Researcher: How does the starting design sit on its target, a DSBA-like thioredoxin domain protein from Candidatus Dojkabacteria?

Target: MFCSLPVLCLQQVIKKDSGPAPTLPILLEEFSDFQCPACGAYFGLIEEVLDEYGSDIEFVYKHFPLRTIHPNAFAAAIASEAAREQGKFMEYAEELFANQRNLGDETYVAIAAKLELDIDKFESDRKSPDIIARVNADIADGNSRGVNATPTFYIEGKKVNFGTSDPALKLRELLDEQIRKAKEAVSYTDSITPTEVDQLGEEESVEDNQ

Starting binder: RRRRYFTSPQLAEWIALMNRYQKFQQKLHELDRDGDGDGDEEKELLARLDRLWDRFMDFMDEYRR

Here is the predicted structure of the unmutated complex.
């Protein structure tokens, strides 16, 4: 019933030390800006990655409009979230990147019409405090994590540093490594019988005995 | 979908443009966060970013061919 001594409770606990491997799906996050040229180039790569990796990854697009240098980026982010309310975020994002030189209210409505969105709902949602708050929450998240340029990627919470590498190759290499680790951890666990677990415990010094 | 990658010289130039653009983004972000930025320094940085934006977009138009 009671855990009168914290140390004693901890001693019971679990000294399983299979180690912390990632689990599928591998989380890929992008902080992005619809008026940023590099973000436009990366959008095509992300579409390929999503198609190529399927359910092995989860992609989260987070808004980080650099309003001081990209005067139309905040409104574009809001428009894309209004399109998300009608199930068309990725299609709308693609059209925004295709129109980076001409972002503005006319373009947002023209894209919505092209995608056959409900225009009255789209316009209402673009003024919605909840939609605007969603974009602001992404900005706050980026700020809290030290995002200061776009695009910025995280894989399993670790910031990606492309340096001078080919971004397409680097992103795939990092994702492949995380997916490999996750699949090997499952395979190892599935191959261990209760008897093998007991004998592994005698080697200690490893984390697998906790 | 258009080309997924550049030729080798185009890739090197694209990487250089991206890194330089991001470096100026970072500098502007630092000025905004500190709140102490000289108005002239911010203005000059914005002008540099605007010119680099145009150059970067011209490069991307070529890439998408």

Modeller: The binder's first helix runs from target Tyr42 past Ala149 to Thr68, while its second covers target Pro37 and Arg101. Its arginine-rich tail reaches target Glu48. All structures and outcomes here are computed, not measured, and may be mistaken.

Researcher: With that binder as the template, what about tyrosine in place of Trp14, glutamate in place of Leu28, tryptophan in place of Phe56 and glutamine in place of Asp58?

Modeller: The variant is computed to be unfavorable. Tyr14 hydrogen-bonds to target Tyr42 but leaves Ala41. Glu28 loses target Thr68, Trp56 loses Pro37, and neutral Gln58 gives up the salt bridge to Arg101. Any of these could contribute.

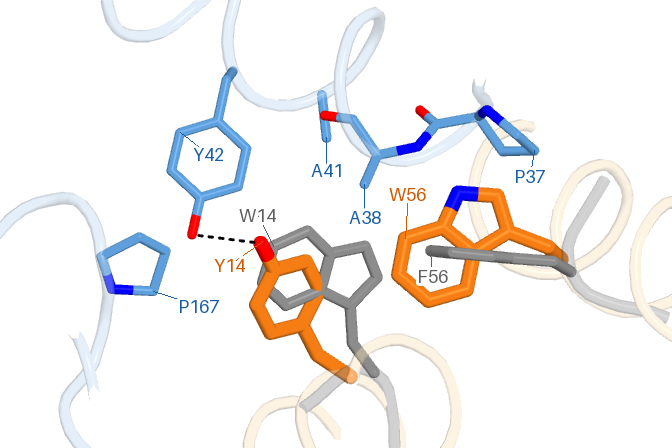
Tyrosine at 14 and tryptophan at 56 near target Pro37, Ala41 and Tyr42, with old side chains gray, new ones orange and target residues blue. In every panel, a dashed line is a polar contact in that particular model; the text goes by what most predictions agree on, which may be fewer bonds.

Researcher: Phenylalanine in place of Tyr21, with tryptophan in place of Gln22?

Modeller: That pair is computed to be unfavorable. Lacking a hydroxyl, Phe21 keeps target Pro37 but loses the hydrogen bond to His70. Trp22 drops the glutamine's bonds to the backbone of target Thr150 and Pro151, and the binder shifts. These polar anchors may help position the helix.

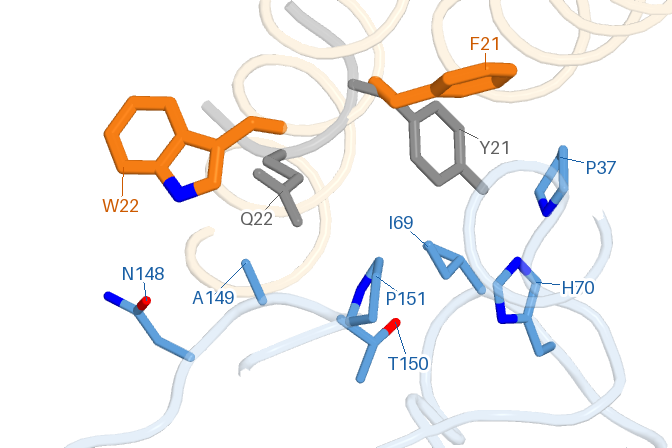
Phenylalanine at 21 and tryptophan at 22 near target Pro37, His70 and Thr150.

Researcher: Tyrosine in place of Leu11, alanine in place of Asn19, isoleucine in place of Tyr21 and tyrosine in place of Phe56?

Modeller: Together they are computed to be strongly unfavorable. No reliable placement emerges, so I can only describe the old contacts: Leu11 with target Asp166, Phe56 with Pro37 and Ala38, and hydrogen bonds from Asn19 to Gly163 and Tyr21 to His70.

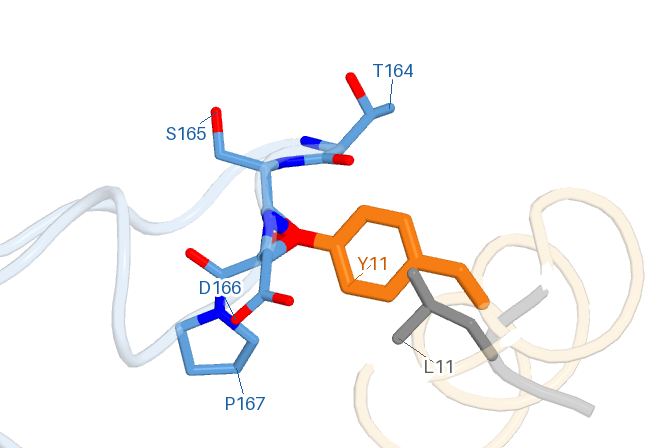
Tyrosine at 11 near target Asp166 and Pro167.

Researcher: Serine in place of Arg4, glutamine in place of Arg33, isoleucine in place of Leu46 and leucine in place of Met57?

Modeller: The effect is computed to be roughly neutral. Ser4 loses the salt bridge to target Glu48, Ile46 only grazes Thr68 and Ile69, and position 33 hardly participates. Leu57 loses target Gln100 but still covers Pro37 and Arg101, which may suffice.

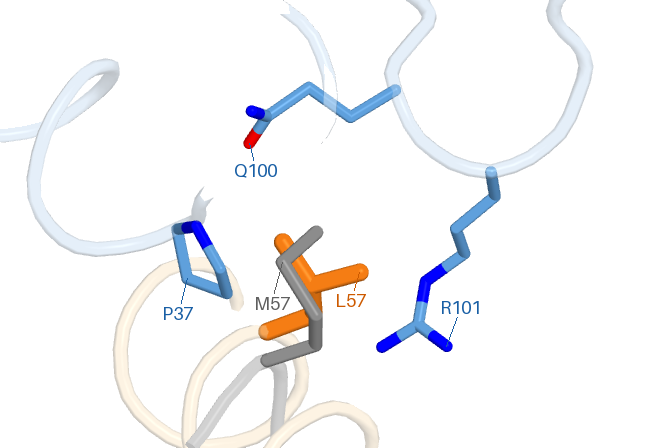
Leucine at 57 near target Pro37, Gln100 and Arg101.

Researcher: Phenylalanine in place of Gln26, alone?

Modeller: This edit is computed to be unfavorable. Glutamine lies against target Asn148 and Ala149, whereas the ring meets only Asn148. A rigid, nonpolar group may suit this partly polar loop poorly.

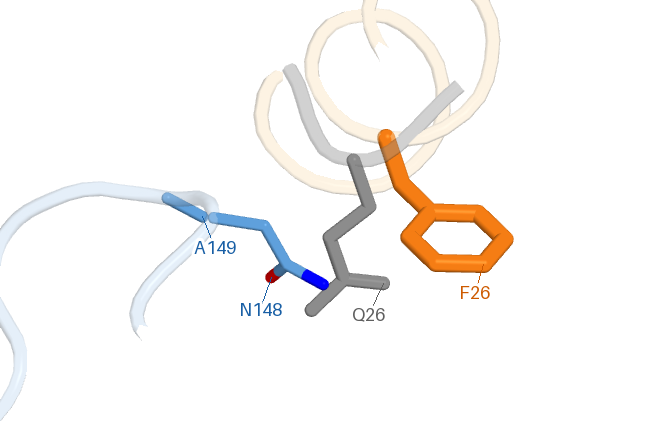
Phenylalanine at 26 near target Asn148 and Ala149.

Researcher: Glutamine in place of Arg4, with phenylalanine in place of Leu28?

Modeller: They are computed to make little difference. Phe28 covers target Thr68 and Ile69 as leucine does. Gln4 leaves target Glu48, but binder Arg3 takes over the salt bridge, perhaps compensating.

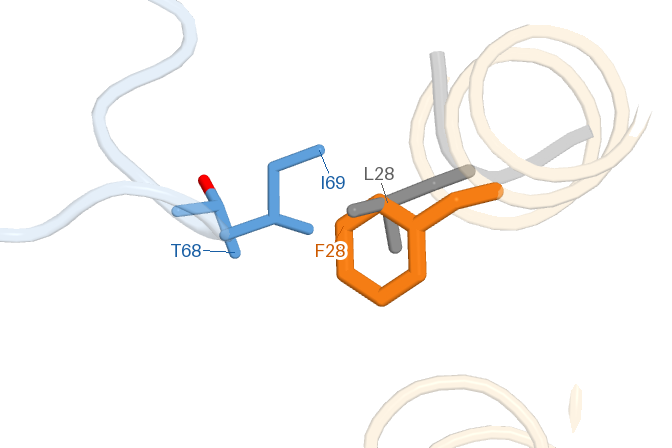
Phenylalanine at 28 near target Thr68 and Ile69.

Researcher: Asparagine in place of Arg4, arginine in place of Gln26, lysine in place of Leu46 and tyrosine in place of Trp53?

Modeller: This combination is computed to be about neutral. Asn4 leaves target Glu48, while Lys46 still lies along Thr68 and Ile69. Tyr53 keeps an aromatic ring on target Pro37 and trades a hydrogen bond to the Gln35 backbone for one to Gln100. Arg26 loses target Ala149 too, so that loss alone may not explain the phenylalanine result.

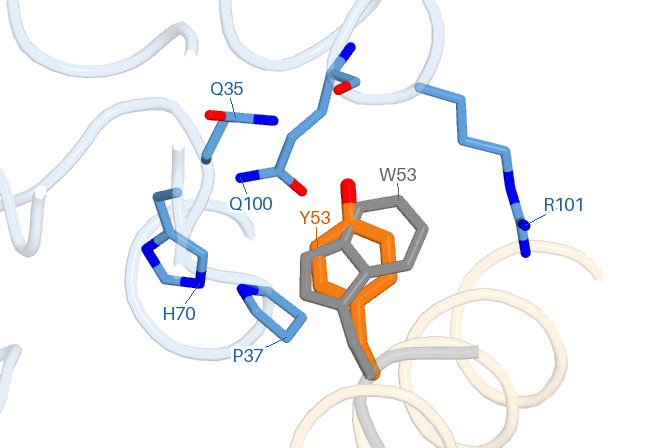
Tyrosine at 53 near target Gln35, Pro37 and Gln100.

Researcher: Histidine in place of Arg4, with serine in place of Tyr21?

Modeller: Those edits are computed to be unfavorable. His4 just brushes target Glu48, little Ser21 reaches neither Pro37 nor His70, and the binder moves. Since other variants tolerate losing Arg4, I suspect the missing tyrosine.

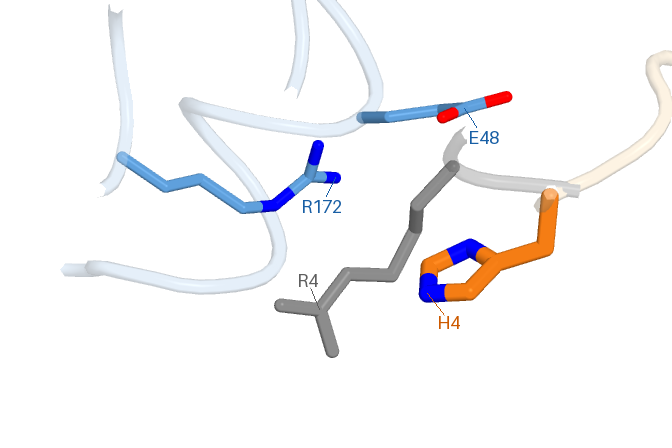
Histidine at 4 with target Glu48 and Arg172, the old binder overlaid on the new pose.

Researcher: Leucine in place of Arg1, lysine in place of both Leu28 and Phe56, and serine in place of Asp58?

Modeller: That set is computed to be very unfavorable. The binder finds no dependable position. Charges replace nonpolar groups facing target Ile69 and Pro37, and the acid pairing with Arg101 disappears, all plausible costs. The original Arg1 contributes little contact.

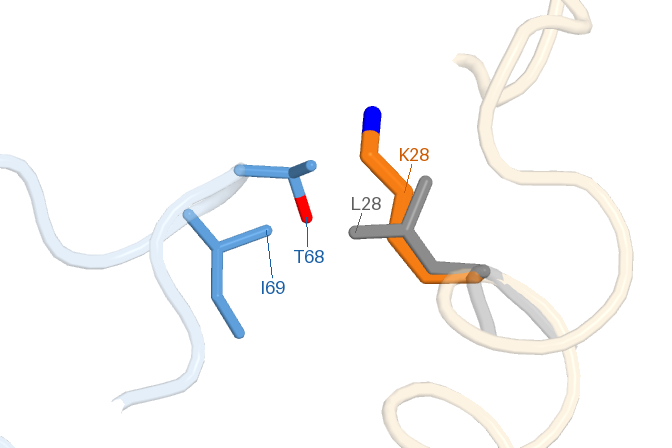
Lysine at 28 near target Thr68 and Ile69.

Researcher: Isoleucine in place of Met18?

Modeller: This edit is computed to be favorable, and the variant becomes the template. Both side chains touch target Ala38 and Tyr42. Nearby, binder Tyr21 gains target Cys36 and Phe56 gains Ala41, though Leu28 loses Ile69. The compact, branched residue may let its neighbours settle closer.

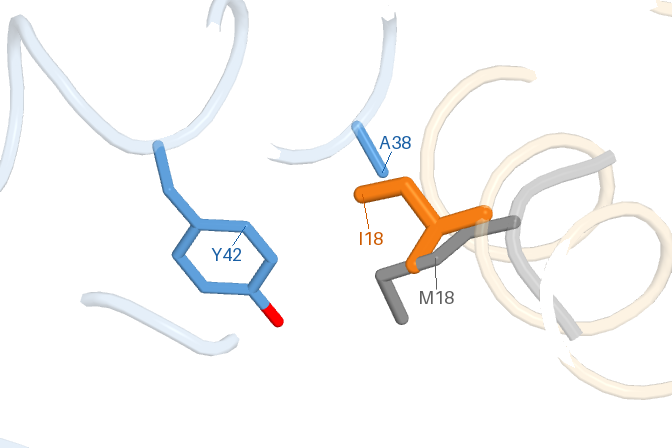
Isoleucine at 18 near target Ala38 and Tyr42.

Researcher: Lysine in place of Arg3, isoleucine in place of Arg4, methionine in place of Leu28 and tyrosine in place of Leu46?

Modeller: The result is computed to be unfavorable. In this template Arg3 pairs with target Glu47 and Glu94, and Arg4 with Asp166, but neither replacement holds on. Met28 and Tyr46 still reach the target loop around Ile69, so the detached tail seems the likelier cost.

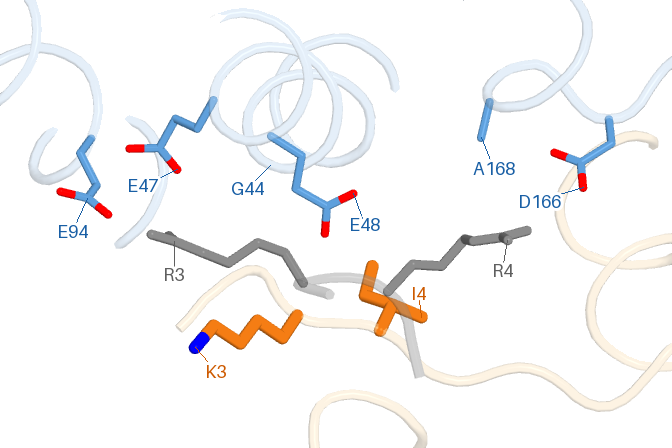
Lysine at 3 and isoleucine at 4 with target Glu47, Glu94 and Asp166.

Researcher: Leucine in place of Arg2, glutamate in place of Gln26, serine in place of Trp53 and tryptophan in place of Phe56?

Modeller: These are computed to be markedly unfavorable. Ser53 loses the bond to target Gln35 and scarcely reaches Pro37. Trp56 loses target Ala41 and Glu26 loses Ala149, although Leu2 gains Glu48. Given the tolerated tyrosine, position 53 may need a ring.

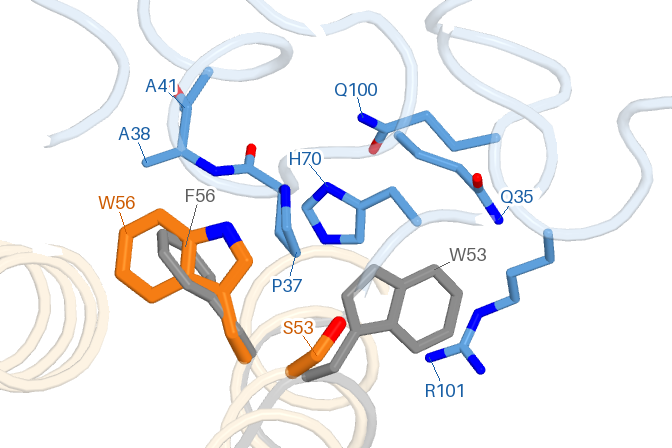
Serine at 53 and tryptophan at 56 near target Gln35, Pro37 and Ala41.

Researcher: Aspartate in place of Thr7, with glutamate in place of Asp32?

Modeller: The pair is computed to be favorable and joins the template. Asp32 only skims target Thr68 by now, whereas the longer Glu32 rests against it and forms a hydrogen bond. Asp7 sits near the like-charged target Glu48, yet binder Arg4 regains its salt bridge there. Neither edit can take sole credit.

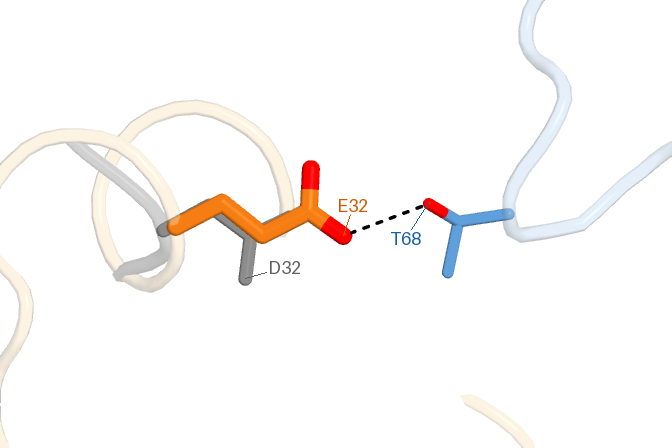
Glutamate at 32 near target Thr68.

Researcher: Valine in place of Tyr21, with glutamate in place of Gln25?

Modeller: This variant is computed to be heavily unfavorable. Its placement is too uncertain to read. Valine lacks the reach and hydroxyl that tyrosine offers target His70, and glutamate lacks the amide donor that Gln25 probably offers the Thr150 backbone.

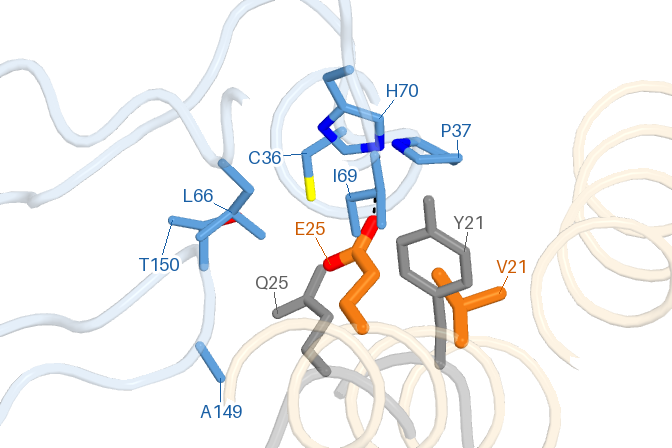
Valine at 21 and glutamate at 25 near target His70 and Thr150.

Researcher: Histidine in place of Glu42, with lysine in place of Leu46?

Modeller: Their effect is computed to be essentially neutral. His42 loses a faint touch with target Thr68. Lys46 hydrogen-bonds to that residue's backbone, but binder Leu28 slips off it. This edge of the interface seems permissive.

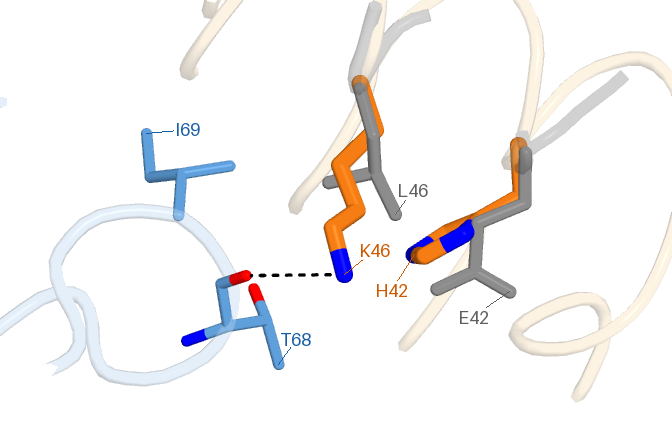
Histidine at 42 and lysine at 46 near target Thr68 and Ile69.

Researcher: Proline in place of Phe6, with leucine in place of Ile18?

Modeller: The two are computed to be unfavorable. Phe6 nestles among target Ala41, Tyr42, Leu45 and Pro167, and proline abandons them. Leu18 keeps target Tyr42 but loses Ala38. Both edits reduce nonpolar cover, which could explain it.

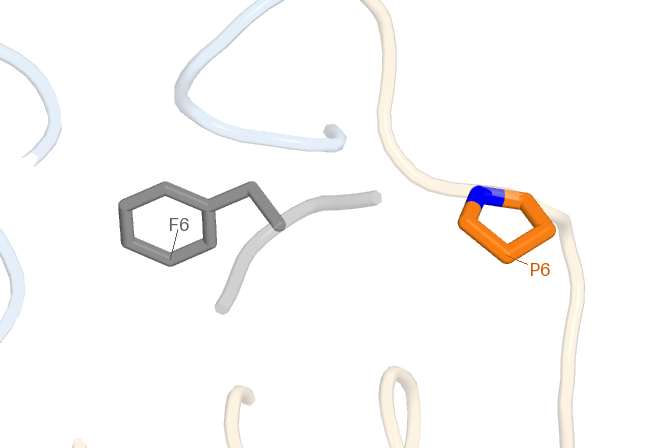
Proline at 6, with the old binder overlaid on the new pose and no target residue near enough to draw.

Researcher: Methionine in place of Arg2, asparagine in place of Arg4, histidine in place of Arg33 and valine in place of the binder's Leu45?

Modeller: This set is computed to be favorable and is carried forward. Met2 gives up a salt bridge to target Glu47 but lies against Phe43 and Phe97, with its backbone hydrogen-bonding to Glu47 and Glu94. Asn4 replaces the salt bridge to target Glu48 with a hydrogen bond. Positions 33 and 45 make no lasting contact, so the reseated tail is the probable reason.

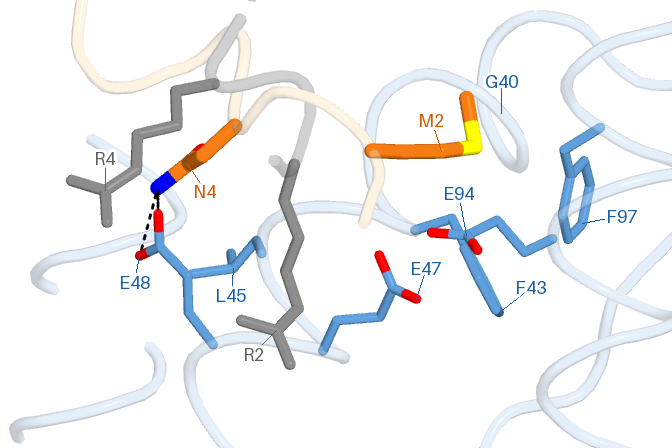
Methionine at 2 and asparagine at 4 near target Phe43, Glu48 and Phe97.

Researcher: Which design comes out best overall?

Modeller: This last one, predicted to be far better than the start, with a confidently modelled interface. It carries Met2, Asn4, Asp7, Ile18, Glu32, His33 and Val45.

Final binder: RMRNYFDSPQLAEWIALINRYQKFQQKLHELEHDGDGDGDEEKEVLARLDRLWDRFMDFMDEYRR

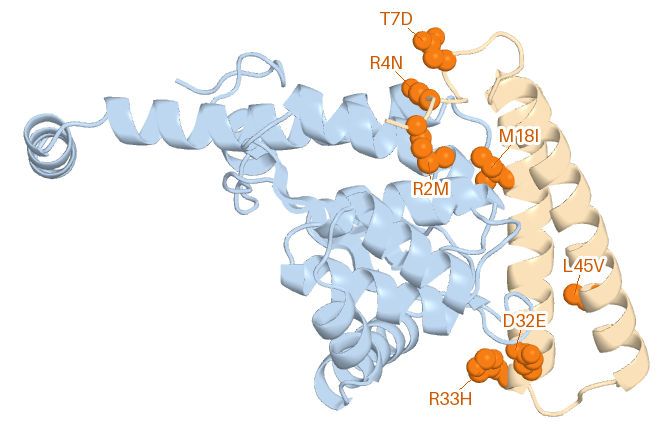
The final complex, with the target pale blue, the binder pale orange and side chains that differ from the start as orange spheres.

Researcher: What does this target want from a binder?

Modeller: The predictions favor nonpolar cover from target Pro37 to Tyr42: isoleucine at binder position 18, phenylalanine at 6 and 56, and an aromatic ring at 53. They favor Tyr21 reaching target His70, glutamines at 22 and 25 bonding to the Thr150 backbone, and acids facing Arg101. The favored designs also bring Glu32 to target Thr68 and Met2 to Phe43 and Phe97, while binder positions 4 and 46 appear adaptable.

They disfavor phenylalanine at 26, and variants that replace Tyr21 or Phe56, put serine at 53 or place a charge at 28. Apart from position 26, those warnings come from combined edits, so each residue's share remains uncertain.